Mutating an antibody against PRTRC system protein C: a worked example

The target is PRTRC system protein C from Marinobacterium.

Target sequence: MNRIFAIGTLTEIPDPAPLGSLQDAYELLAQRFPQIRHSAVFESDAVAVDESTVRYTIPLPVMKTNG

Starting antibody, heavy and light variable domains, each chain numbered sequentially: VH: QVQLVQSGAEVKKPGSSVKVSCKASGGTFGDHYFSWVRQAPGQGLEWMGWIFPMFSTTNYAQKFQGRVIITADESSNTAYMELNSLKSEDTAVYYCAKHLSELELDGRLTYLFVLHIWGQGTMVTVSS VL: DIVLTQTPLSLPVSLGDQASISCRSSQSLSGFPGSRHLHWYLQKPGQSPKLLIYKNSNRASGVPDRFSGSGSGTDFTLKISRVEAEDLGVYFCSQGNIFRPITFGAGTKLELK

Computed backbone of the complex, before any changes:
């Protein structure tokens, strides 16, 4: 199952750790988007975009979007 | 305006490798997709792979898997394509291209897998 | 991989003619959440390809309105209402998204009779 990520205004960021766990990918994303360290991502957050690909949307902190 | 400037033409022997560079200017680099596409003389276009420089995440066309390495250096805004074990059928013009990113009314940036800005091309000739 | 079949492969025209180029995909593009779009490029002799139409029907910046794209599903068409000399070259259709390889049609050469 392929993973893609949406963070803030960026809608289709590729998986930084395709051979790793969801947590591995999250940690690499957090190195570039430190603001997501106050969020969490769960396998149950997956939304199918096709039969082999899911999207995880990682929310940013309340009332703030970087723009 | 965004521009992509590629390294110069190369003449190579079979069995060797080539590494073509593509320097981006006039925009951000790490948060965009870049593709490499080749065109043999008198032939159509053949997609080789893309890179997302921020994470160095790549996706390669199956035909080139195992022979192509696409990399990027954010400090120099430069993408690279290396093709190994060259054969005469690898003689082609190699293009880099930046994908289109669309800014929506709500501020979201949507990535499209369409090649908006193209480099000038790099002729690679493989001959014995 | 999605195969794109262009017809015709060669299209001889006179200046001022209407021209129509077809692209048919091996699978419906409208069945993909997140990507349902076909794109068109023009490659003039000796030049890099240039984006002409994206997302089926949107003209890229600087593309004259004599170019129009249409279609959905598996069948797509590029039309040129009045061919000018600067329009001569090879037209490629293309598709792709993050999880499927980018593929191109074989090209249609628009050339003078």
């Amino acid at each position: 199952m392929n993973r893609i990520f949406a963070i803030g205004t960026l809608t289709e960021i590729p998986d930084p750790a395709p051979l790793g766990s969801l947590q591995d990918a999250y940690e690499l994303l957090a190195q570039r988007f430190p603001q997501i360290r106050h969020s969490a991502v769960f396998e149950s957050d997956a939304v199918a975009v096709d039969e082999s690909t899911v999207r995880y949307t990682i929310p940013l902190p309340v009332m703030k979007t970087n723009g | 305006q965004v521009q992509l400037v590629q390294s110069g033409a190369e003449v190579k022997k079979p069995g060797s490798s080539v590494k073509v560079s593509c320097k981006a200017s006039g925009g951000t680099f790490g948060d965009h997709y870049f593709s490499w596409v080749r065109q043999a003389p008198g032939q159509g276009l053949e997609w080789m792979g893309w890179i997302f420089p921020m994470f160095s995440t790549t996706n390669y066309a199956q035909k080139f898997q195992g022979r192509v390495i696409i990399t990027a250096d954010e400090s120099s805004n430069t993408a690279y394509m290396e093709l190994n074990s060259l054969k005469s059928e690898d003689t082609a013009v190699y293009y880099c291209a930046k994908h289109l990113s669309e800014l929506e009314l709500d501020g979201r940036l949507t990535y499209l897998f369409v090649l908006h800005i193209w480099g000038q091309g790099t002729m690679v000739t493989v001959s014995s | 991989d999605i195969v794109l079949t262009q017809t015709p492969l060669s299209l001889p025209v006179s200046l001022g003619d209407q021209a129509s180029i077809s692209c048919r995909s091996s699978q419906s593009l409208s069945g993909f959440p997140g990507s349902r779009h076909l794109h068109w490029y023009l490659q003039k002799p000796g030049q890099s390809p240039k984006l002409l139409i994206y997302k089926n029907s949107n003209r890229a910046s600087g593309v004259p309105d004599r170019f129009s794209g249409s279609g959905s599903g598996t069948d797509f068409t590029l039309k040129i209402s009045r061919v000018e000399a600067e329009d001569l070259g090879v037209y490629f259709c293309s598709q792709g998204n993050i999880f499927r390889p980018i593929t191109f049609g074989a090209g249609t050469k628009l050339e003078l009779k």

All structures and binding outcomes described here were computed by models, and none should be read as an experimental finding.

The first mutant was heavy Met54→Leu + heavy Thr110→Leu. Met54, in CDR-H2, packed against target Arg32 and Phe33, and its backbone hydrogen-bonded to Arg32. Thr110, in CDR-H3, only grazed target Thr11. Predicted binding was reduced, so the starting design remained the best design so far. The model gave no reliable placement for either leucine, so the contacts do not explain the loss or show which mutation mattered.

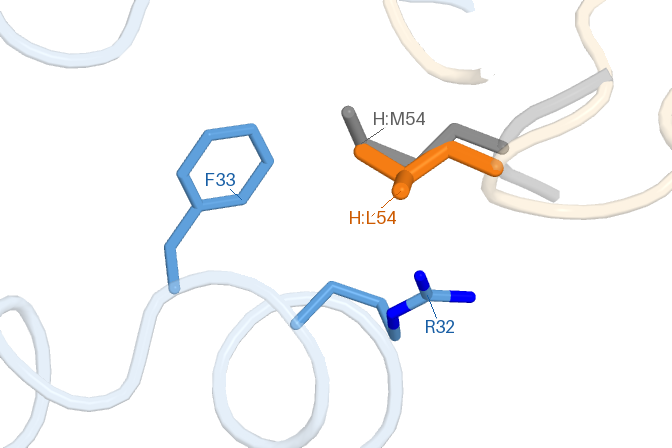
Close-up of heavy Met54→Leu, with the old side chain gray, the new one orange, and target Arg32 and Phe33 blue. Each close-up shows one of several predicted models, with close polar atoms joined by dashes; the text goes by what most predictions agree on, which may be fewer bonds.

Next came heavy Leu109→Met, a single mutation in CDR-H3. Leu109 packed on target Leu10, while its backbone hydrogen-bonded to Thr9 and Thr11. Predicted binding was unchanged, and the mutation was not carried forward. Met109 kept all of these contacts. That is plausible, since both side chains are nonpolar and similar in size, and the hydrogen bonds come from the backbone.

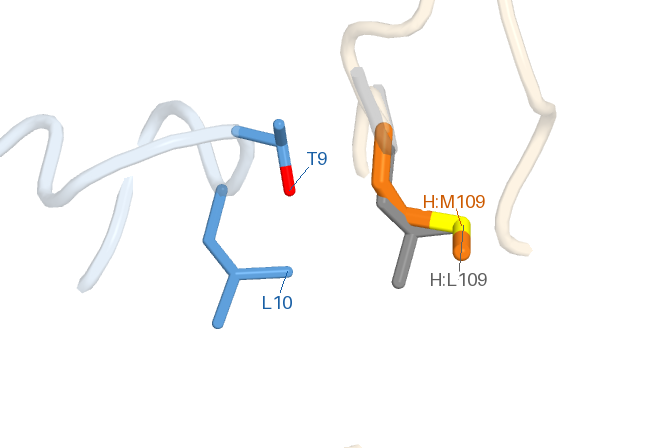
Close-up of heavy Leu109→Met with target Thr9 and Leu10.

The following mutant was heavy Asp31→Glu + light Pro33→Lys. Asp31, in CDR-H1, had no lasting contact with the target; Pro33, in CDR-L1, packed on target Val49. Predicted binding was improved, and this mutant became the best design so far. Glu31 now packed on Leu10, perhaps because its side chain is longer. Lys33 held no steady contact, and the hydrogen bond from the heavy Thr57 side chain to the backbone of target Asp15 was lost. The pair was tested together, so the gain cannot be assigned to either mutation.

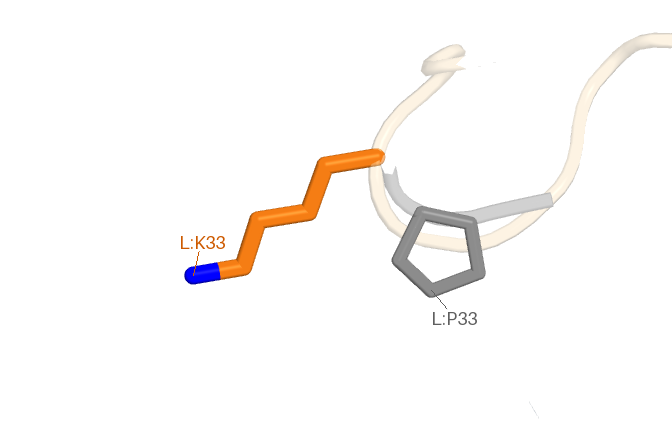
Light Pro33→Lys, with the old binder laid onto the new pose; no target residue is close enough to be drawn.

Two CDR-H3 residues changed in heavy Gly107→Asn + heavy Tyr111→Thr. Gly107 only brushed target Thr9, whereas Tyr111 packed on target Glu12. Predicted affinity was unchanged, and the best design so far stood. Thr111 still packed on Glu12, and Asn107 still brushed Thr9. Elsewhere, light Asn97 gained a hydrogen bond to Asp50, while heavy Trp50 lost its packing on Pro14 and light Phe32 its packing on Glu51. These gains and losses may have roughly balanced.

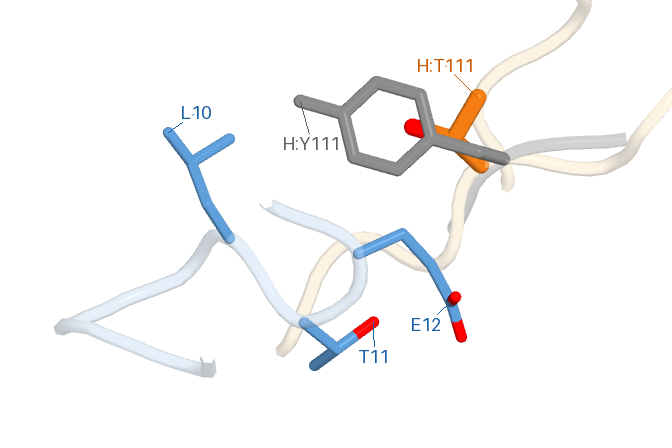
Close-up of heavy Tyr111→Thr with target Leu10, Thr11 and Glu12.

The next mutant combined heavy Arg108→Trp + light Asn97→His + light Ile98→Thr. Arg108, in CDR-H3, packed on target Thr11. In CDR-L3, Asn97 made slight contact with Asp50, and Ile98 packed on Ile4 and Pro14. Predicted binding was greatly reduced, and none of the three was kept. Trp108 spread over Ala6, Gly8, Thr9, Thr11 and Thr57, but Thr98 was left with only slight contact to Ile4 and Glu12, and His97 merely grazed Asp50 and Thr53. Heavy Glu31 lost Leu10, heavy Phe55 lost Phe33, and the salt bridge between light Arg100 and Glu51 disappeared. The bulky tryptophan may have made its contacts at the expense of others, though the three mutations cannot be separated.

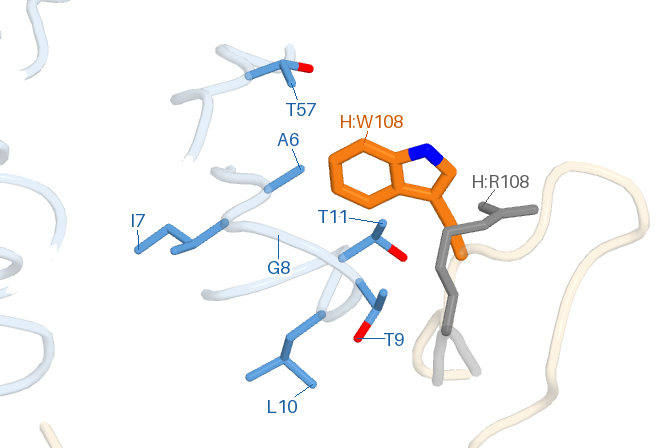
Close-up of heavy Arg108→Trp with target Ala6, Ile7, Gly8, Thr9, Leu10, Thr11 and Thr57.

Heavy Phe55→Asp + light Arg100→Gln was tried next. Phe55, in CDR-H2, packed on target Ile13, Pro16, Leu29, Arg32 and Phe33; Arg100, in CDR-L3, formed a salt bridge with Glu51. Predicted affinity fell sharply, leaving the best design so far in place. Neither new side chain could be placed reliably. A charged aspartate is probably a poor substitute for phenylalanine on this largely nonpolar surface, and glutamine has no charge to pair with Glu51, but their shares of the loss are unknown.

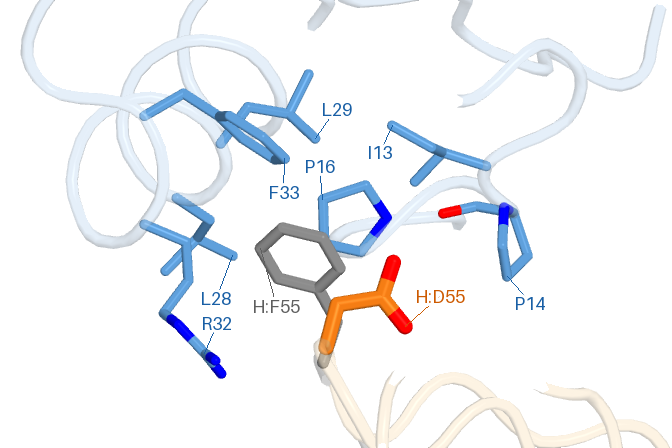
Heavy Phe55→Asp laid onto the earlier design's pose, with target Ile13, Pro14, Pro16, Leu28, Leu29, Arg32 and Phe33.

Two light-chain arginines were replaced in light Arg36→Pro + light Arg100→Gly. Arg36, in CDR-L1, just reached Glu51, and Arg100 held its salt bridge to the same residue. Predicted binding was greatly reduced, and the mutant was set aside. Neither Pro36 nor Gly100 touched the target steadily, and light Phe32 lost its packing on Asp50. The likely reason is the loss of positive charge facing Glu51, although the pair leaves each arginine's share open.

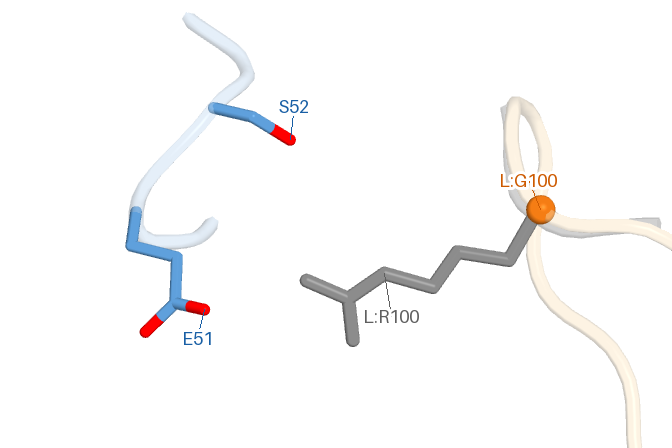
Close-up of light Arg100→Gly with target Glu51 and Ser52.

Light Ile98→Arg + light Phe99→Ile changed neighboring residues in CDR-L3. Ile98 packed on Ile4 and Pro14, and Phe99 on Asn2, Ile4 and Thr53. Predicted binding was reduced, so the best design so far did not change. Arg98 packed on Ile4 and Thr53 and formed salt bridges with Glu12 and Asp50, and light Lys33 hydrogen-bonded to the backbone of Ala48. Ile99, however, kept only Asn2. The smaller, non-aromatic side chain may have given up more than the new charges supplied.

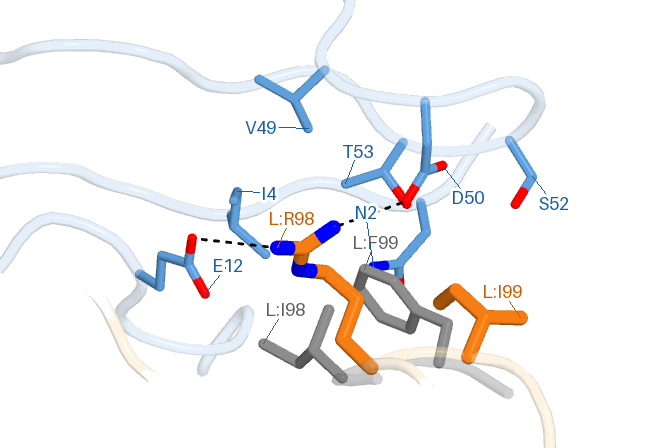
Close-up of light Ile98→Arg and light Phe99→Ile with target Asn2, Ile4, Glu12, Val49, Asp50, Ser52 and Thr53.

A single CDR-H2 mutation followed, heavy Phe52→Leu. Phe52 packed on target Pro14. Predicted affinity fell sharply, and phenylalanine was retained. Leu52 had no dependable placement, so its contacts cannot be read. Because nothing else was changed, the loss belongs to this mutation; the missing aromatic ring, which can stack well on proline, is a likely cause.

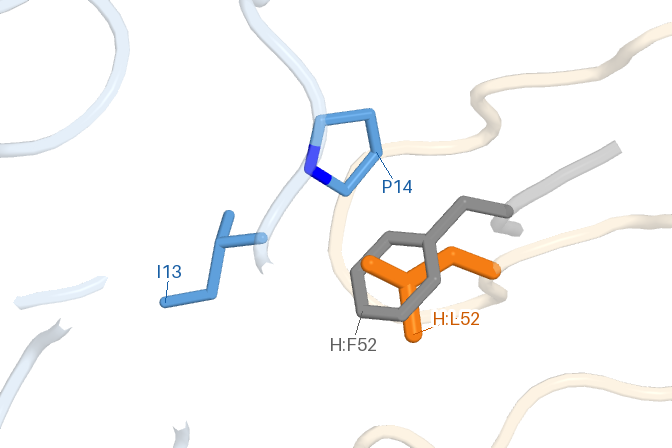
Close-up of heavy Phe52→Leu with target Ile13 and Pro14.

Heavy Phe55→Met was then tested alone, at the residue that packed on Ile13, Pro16, Leu29, Arg32 and Phe33. Predicted binding was unchanged, and the best design so far kept its phenylalanine. Met55 still packed on Pro16, Leu29 and Arg32 but gave up Ile13 and Phe33, and light Phe32 no longer packed on Glu51. A long, nonpolar side chain can apparently cover enough of this surface.

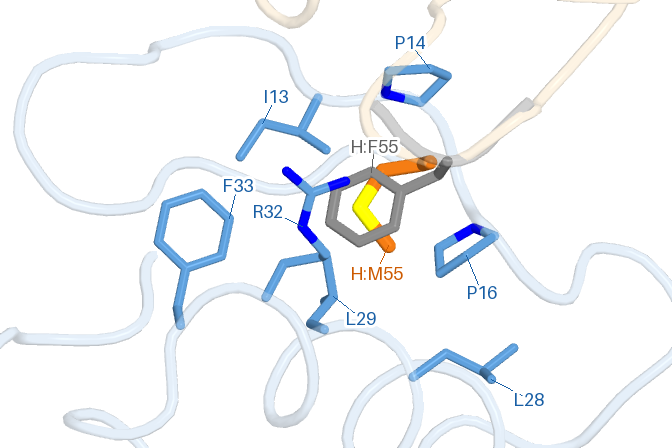
Close-up of heavy Phe55→Met with target Ile13, Pro14, Pro16, Leu28, Leu29, Arg32 and Phe33.

The next mutant was heavy Phe55→Val + heavy Thr57→Ile + light Arg36→Lys. Phe55 had the broad contacts just described, Thr57 in CDR-H2 packed on Pro14, and Arg36 just reached Glu51. Predicted binding was greatly reduced, and all three mutations were dropped. Val55 kept only Arg32 and Phe33, probably because it is smaller. Ile57 packed on both Pro14 and Pro16, while Lys36 had no steady contact. Heavy Tyr111 gained a backbone hydrogen bond to Glu12, but heavy Met54 lost Arg32, and light Phe32 and Arg100 both lost Glu51. The combination hides which mutation did the most harm.

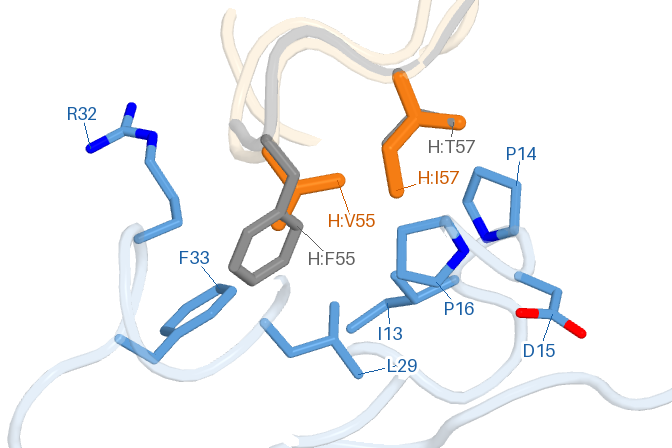
Heavy Phe55→Val and heavy Thr57→Ile, with the old binder laid onto the new pose and target Ile13, Pro14, Asp15, Pro16, Leu29, Arg32 and Phe33.

Light Ser35→Arg was a single mutation in CDR-L1, where Ser35 only skimmed target Val49. Predicted binding was greatly improved, and Arg35 was carried forward in the new best design so far. It packed on Val49 and formed a salt bridge with Glu12, despite lying near the like-charged Arg55. The heavy Thr57 side chain regained its hydrogen bond to the Asp15 backbone, while one backbone hydrogen bond from heavy Leu109 to Thr11, light Phe32's packing on Glu51 and light Ile98's packing on Ile4 were lost. Opposite charge at Glu12 is the likely source of the gain.

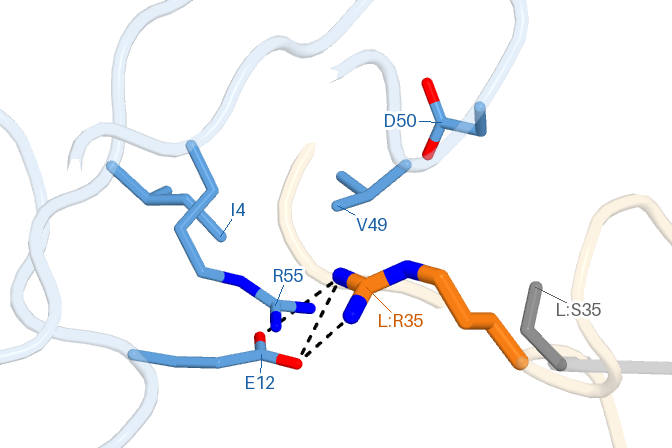
Close-up of light Ser35→Arg with target Ile4, Glu12, Val49, Asp50 and Arg55.

Heavy Phe52→Val + heavy Phe55→Trp + light Ile98→Thr came next. Phe52 packed on Ile13 and Pro14, Phe55 on its usual five residues, and Ile98 now made only slight contact with Ile4, Glu12 and Pro14. Predicted affinity fell sharply, and the best design so far was kept. No new side chain had a trustworthy placement. Valine, like leucine earlier, lacks an aromatic ring at position 52, which may have contributed, but the three effects cannot be untangled.

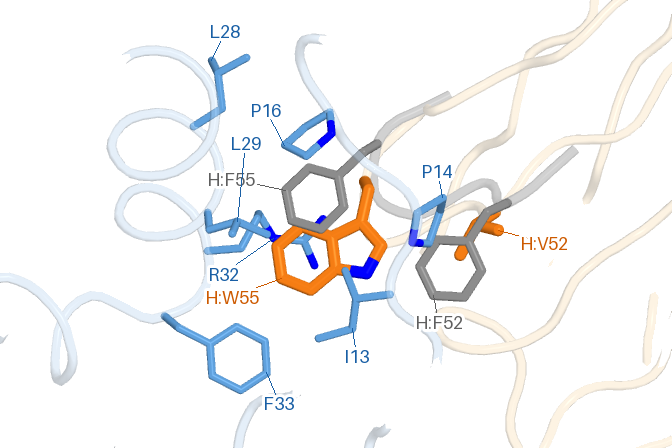
Close-up of heavy Phe55→Trp and heavy Phe52→Val with target Ile13, Pro14, Pro16, Leu28, Leu29, Arg32 and Phe33.

The next mutant was heavy Thr57→Val + heavy Leu115→Phe + light Asn97→His. Thr57 packed on Pro14 and hydrogen-bonded to the Asp15 backbone, Leu115 in CDR-H3 had no steady contact, and Asn97 hydrogen-bonded to Asp50. Predicted binding was improved, and all three mutations were carried forward. Val57 gave up the hydrogen bond but packed on Pro14 and Pro16, where a nonpolar side chain is a reasonable fit. His97 kept its bond to Asp50, and Phe115 still touched nothing steadily. Light Arg35 also packed on Asp50, light Ile98 packed on Glu12, and heavy Leu109 regained its backbone bond to Thr11. Credit cannot be divided among the three.

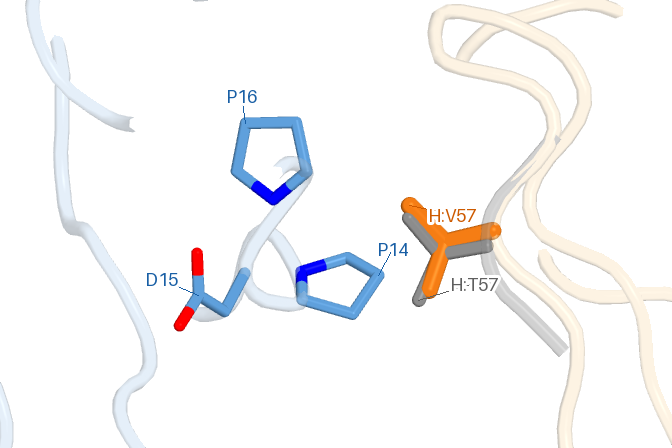
Close-up of heavy Thr57→Val with target Pro14, Asp15 and Pro16.

Heavy Arg108→Asn + light Phe32→Gln followed. Arg108 packed on Thr11, and Phe32, in CDR-L1, packed on Asp50 and Glu51. Predicted binding was reduced, and neither mutation was kept. Asn108 still packed on Thr11, but Gln32 only skimmed Asp50 and Glu51, and heavy Met54 lost Leu10. Losing the broad phenylalanine ring may have weakened this edge, though the pair was not separated.

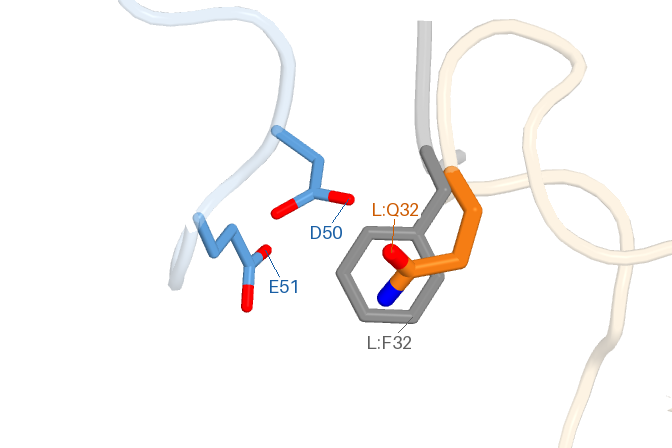
Close-up of light Phe32→Gln with target Asp50 and Glu51.

Then came heavy Tyr33→Pro + light Ile98→Met. Tyr33, in CDR-H1, packed on Pro14 while its side chain hydrogen-bonded to the Glu12 backbone; Ile98 packed on Glu12. Predicted binding was greatly reduced, and the best design so far stood. Pro33 had no steady contact, while Met98 packed on Pro14. Heavy Phe55 gained Leu10 and Pro14, but heavy Glu31 lost Leu10, Trp50 lost Pro14 and Phe52 lost Ile13. Proline can supply neither tyrosine's ring nor its hydroxyl, a likely but unisolated cause.

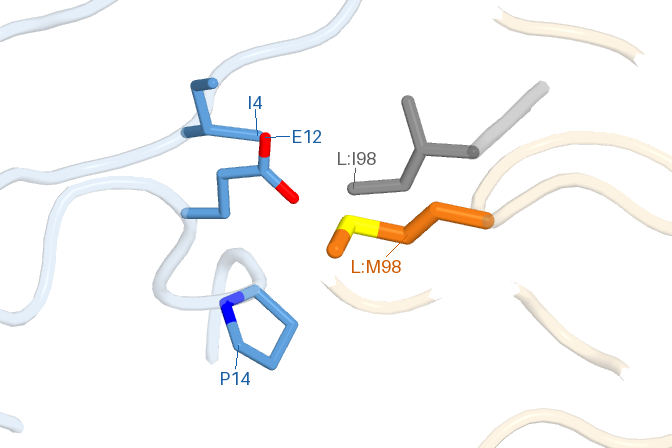
Close-up of light Ile98→Met with target Ile4, Glu12 and Pro14.

The best design overall was therefore the mutant carrying heavy Asp31→Glu, Thr57→Val and Leu115→Phe with light Pro33→Lys, Ser35→Arg and Asn97→His. Its predicted binding was greatly improved over the start.

Final antibody, heavy and light variable domains: VH: QVQLVQSGAEVKKPGSSVKVSCKASGGTFGEHYFSWVRQAPGQGLEWMGWIFPMFSVTNYAQKFQGRVIITADESSNTAYMELNSLKSEDTAVYYCAKHLSELELDGRLTYLFVFHIWGQGTMVTVSS VL: DIVLTQTPLSLPVSLGDQASISCRSSQSLSGFKGRRHLHWYLQKPGQSPKLLIYKNSNRASGVPDRFSGSGSGTDFTLKISRVEAEDLGVYFCSQGHIFRPITFGAGTKLELK

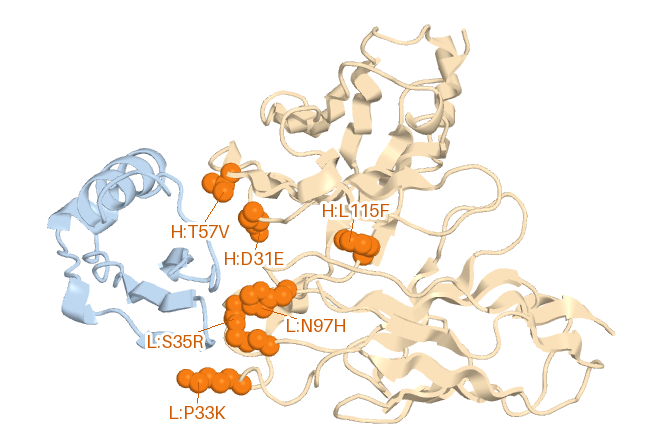
The whole final complex, with the target pale blue, the binder pale orange, and the side chains that differ from the start shown as orange spheres.

For this target, the predictions favor a nonpolar heavy-chain surface against Ile13, Pro14, Pro16, Leu29 and Phe33. Phe52 is the clearest requirement, since leucine alone was expected to hurt greatly. Position 55 accepts phenylalanine or methionine; aspartate, valine and tryptophan appeared only in mutants with sharply reduced predicted binding, always with other changes. Valine suits position 57 in the final design, and Tyr33 is best kept, both with the doubt that comes from combined mutations. Position 109 tolerates leucine or methionine while its backbone holds Thr9 and Thr11.

On the light chain, the predictions favor positive charge facing the target's acidic residues. Arg35, which reaches Glu12 and Asp50 in the final design, has the strongest support because it was tested alone. Arg100 opposite Glu51 looks worth keeping, as do aromatic residues at 32 and 99, although every test there included another mutation. Histidine at 97 can hydrogen-bond to Asp50. The predictions advise against removing the ring at heavy 52, and suggest caution about losing charge near Glu51 or placing it at heavy 55. New contacts alone are no guarantee: Trp108 and Arg98 both made several in mutants whose predicted binding fell.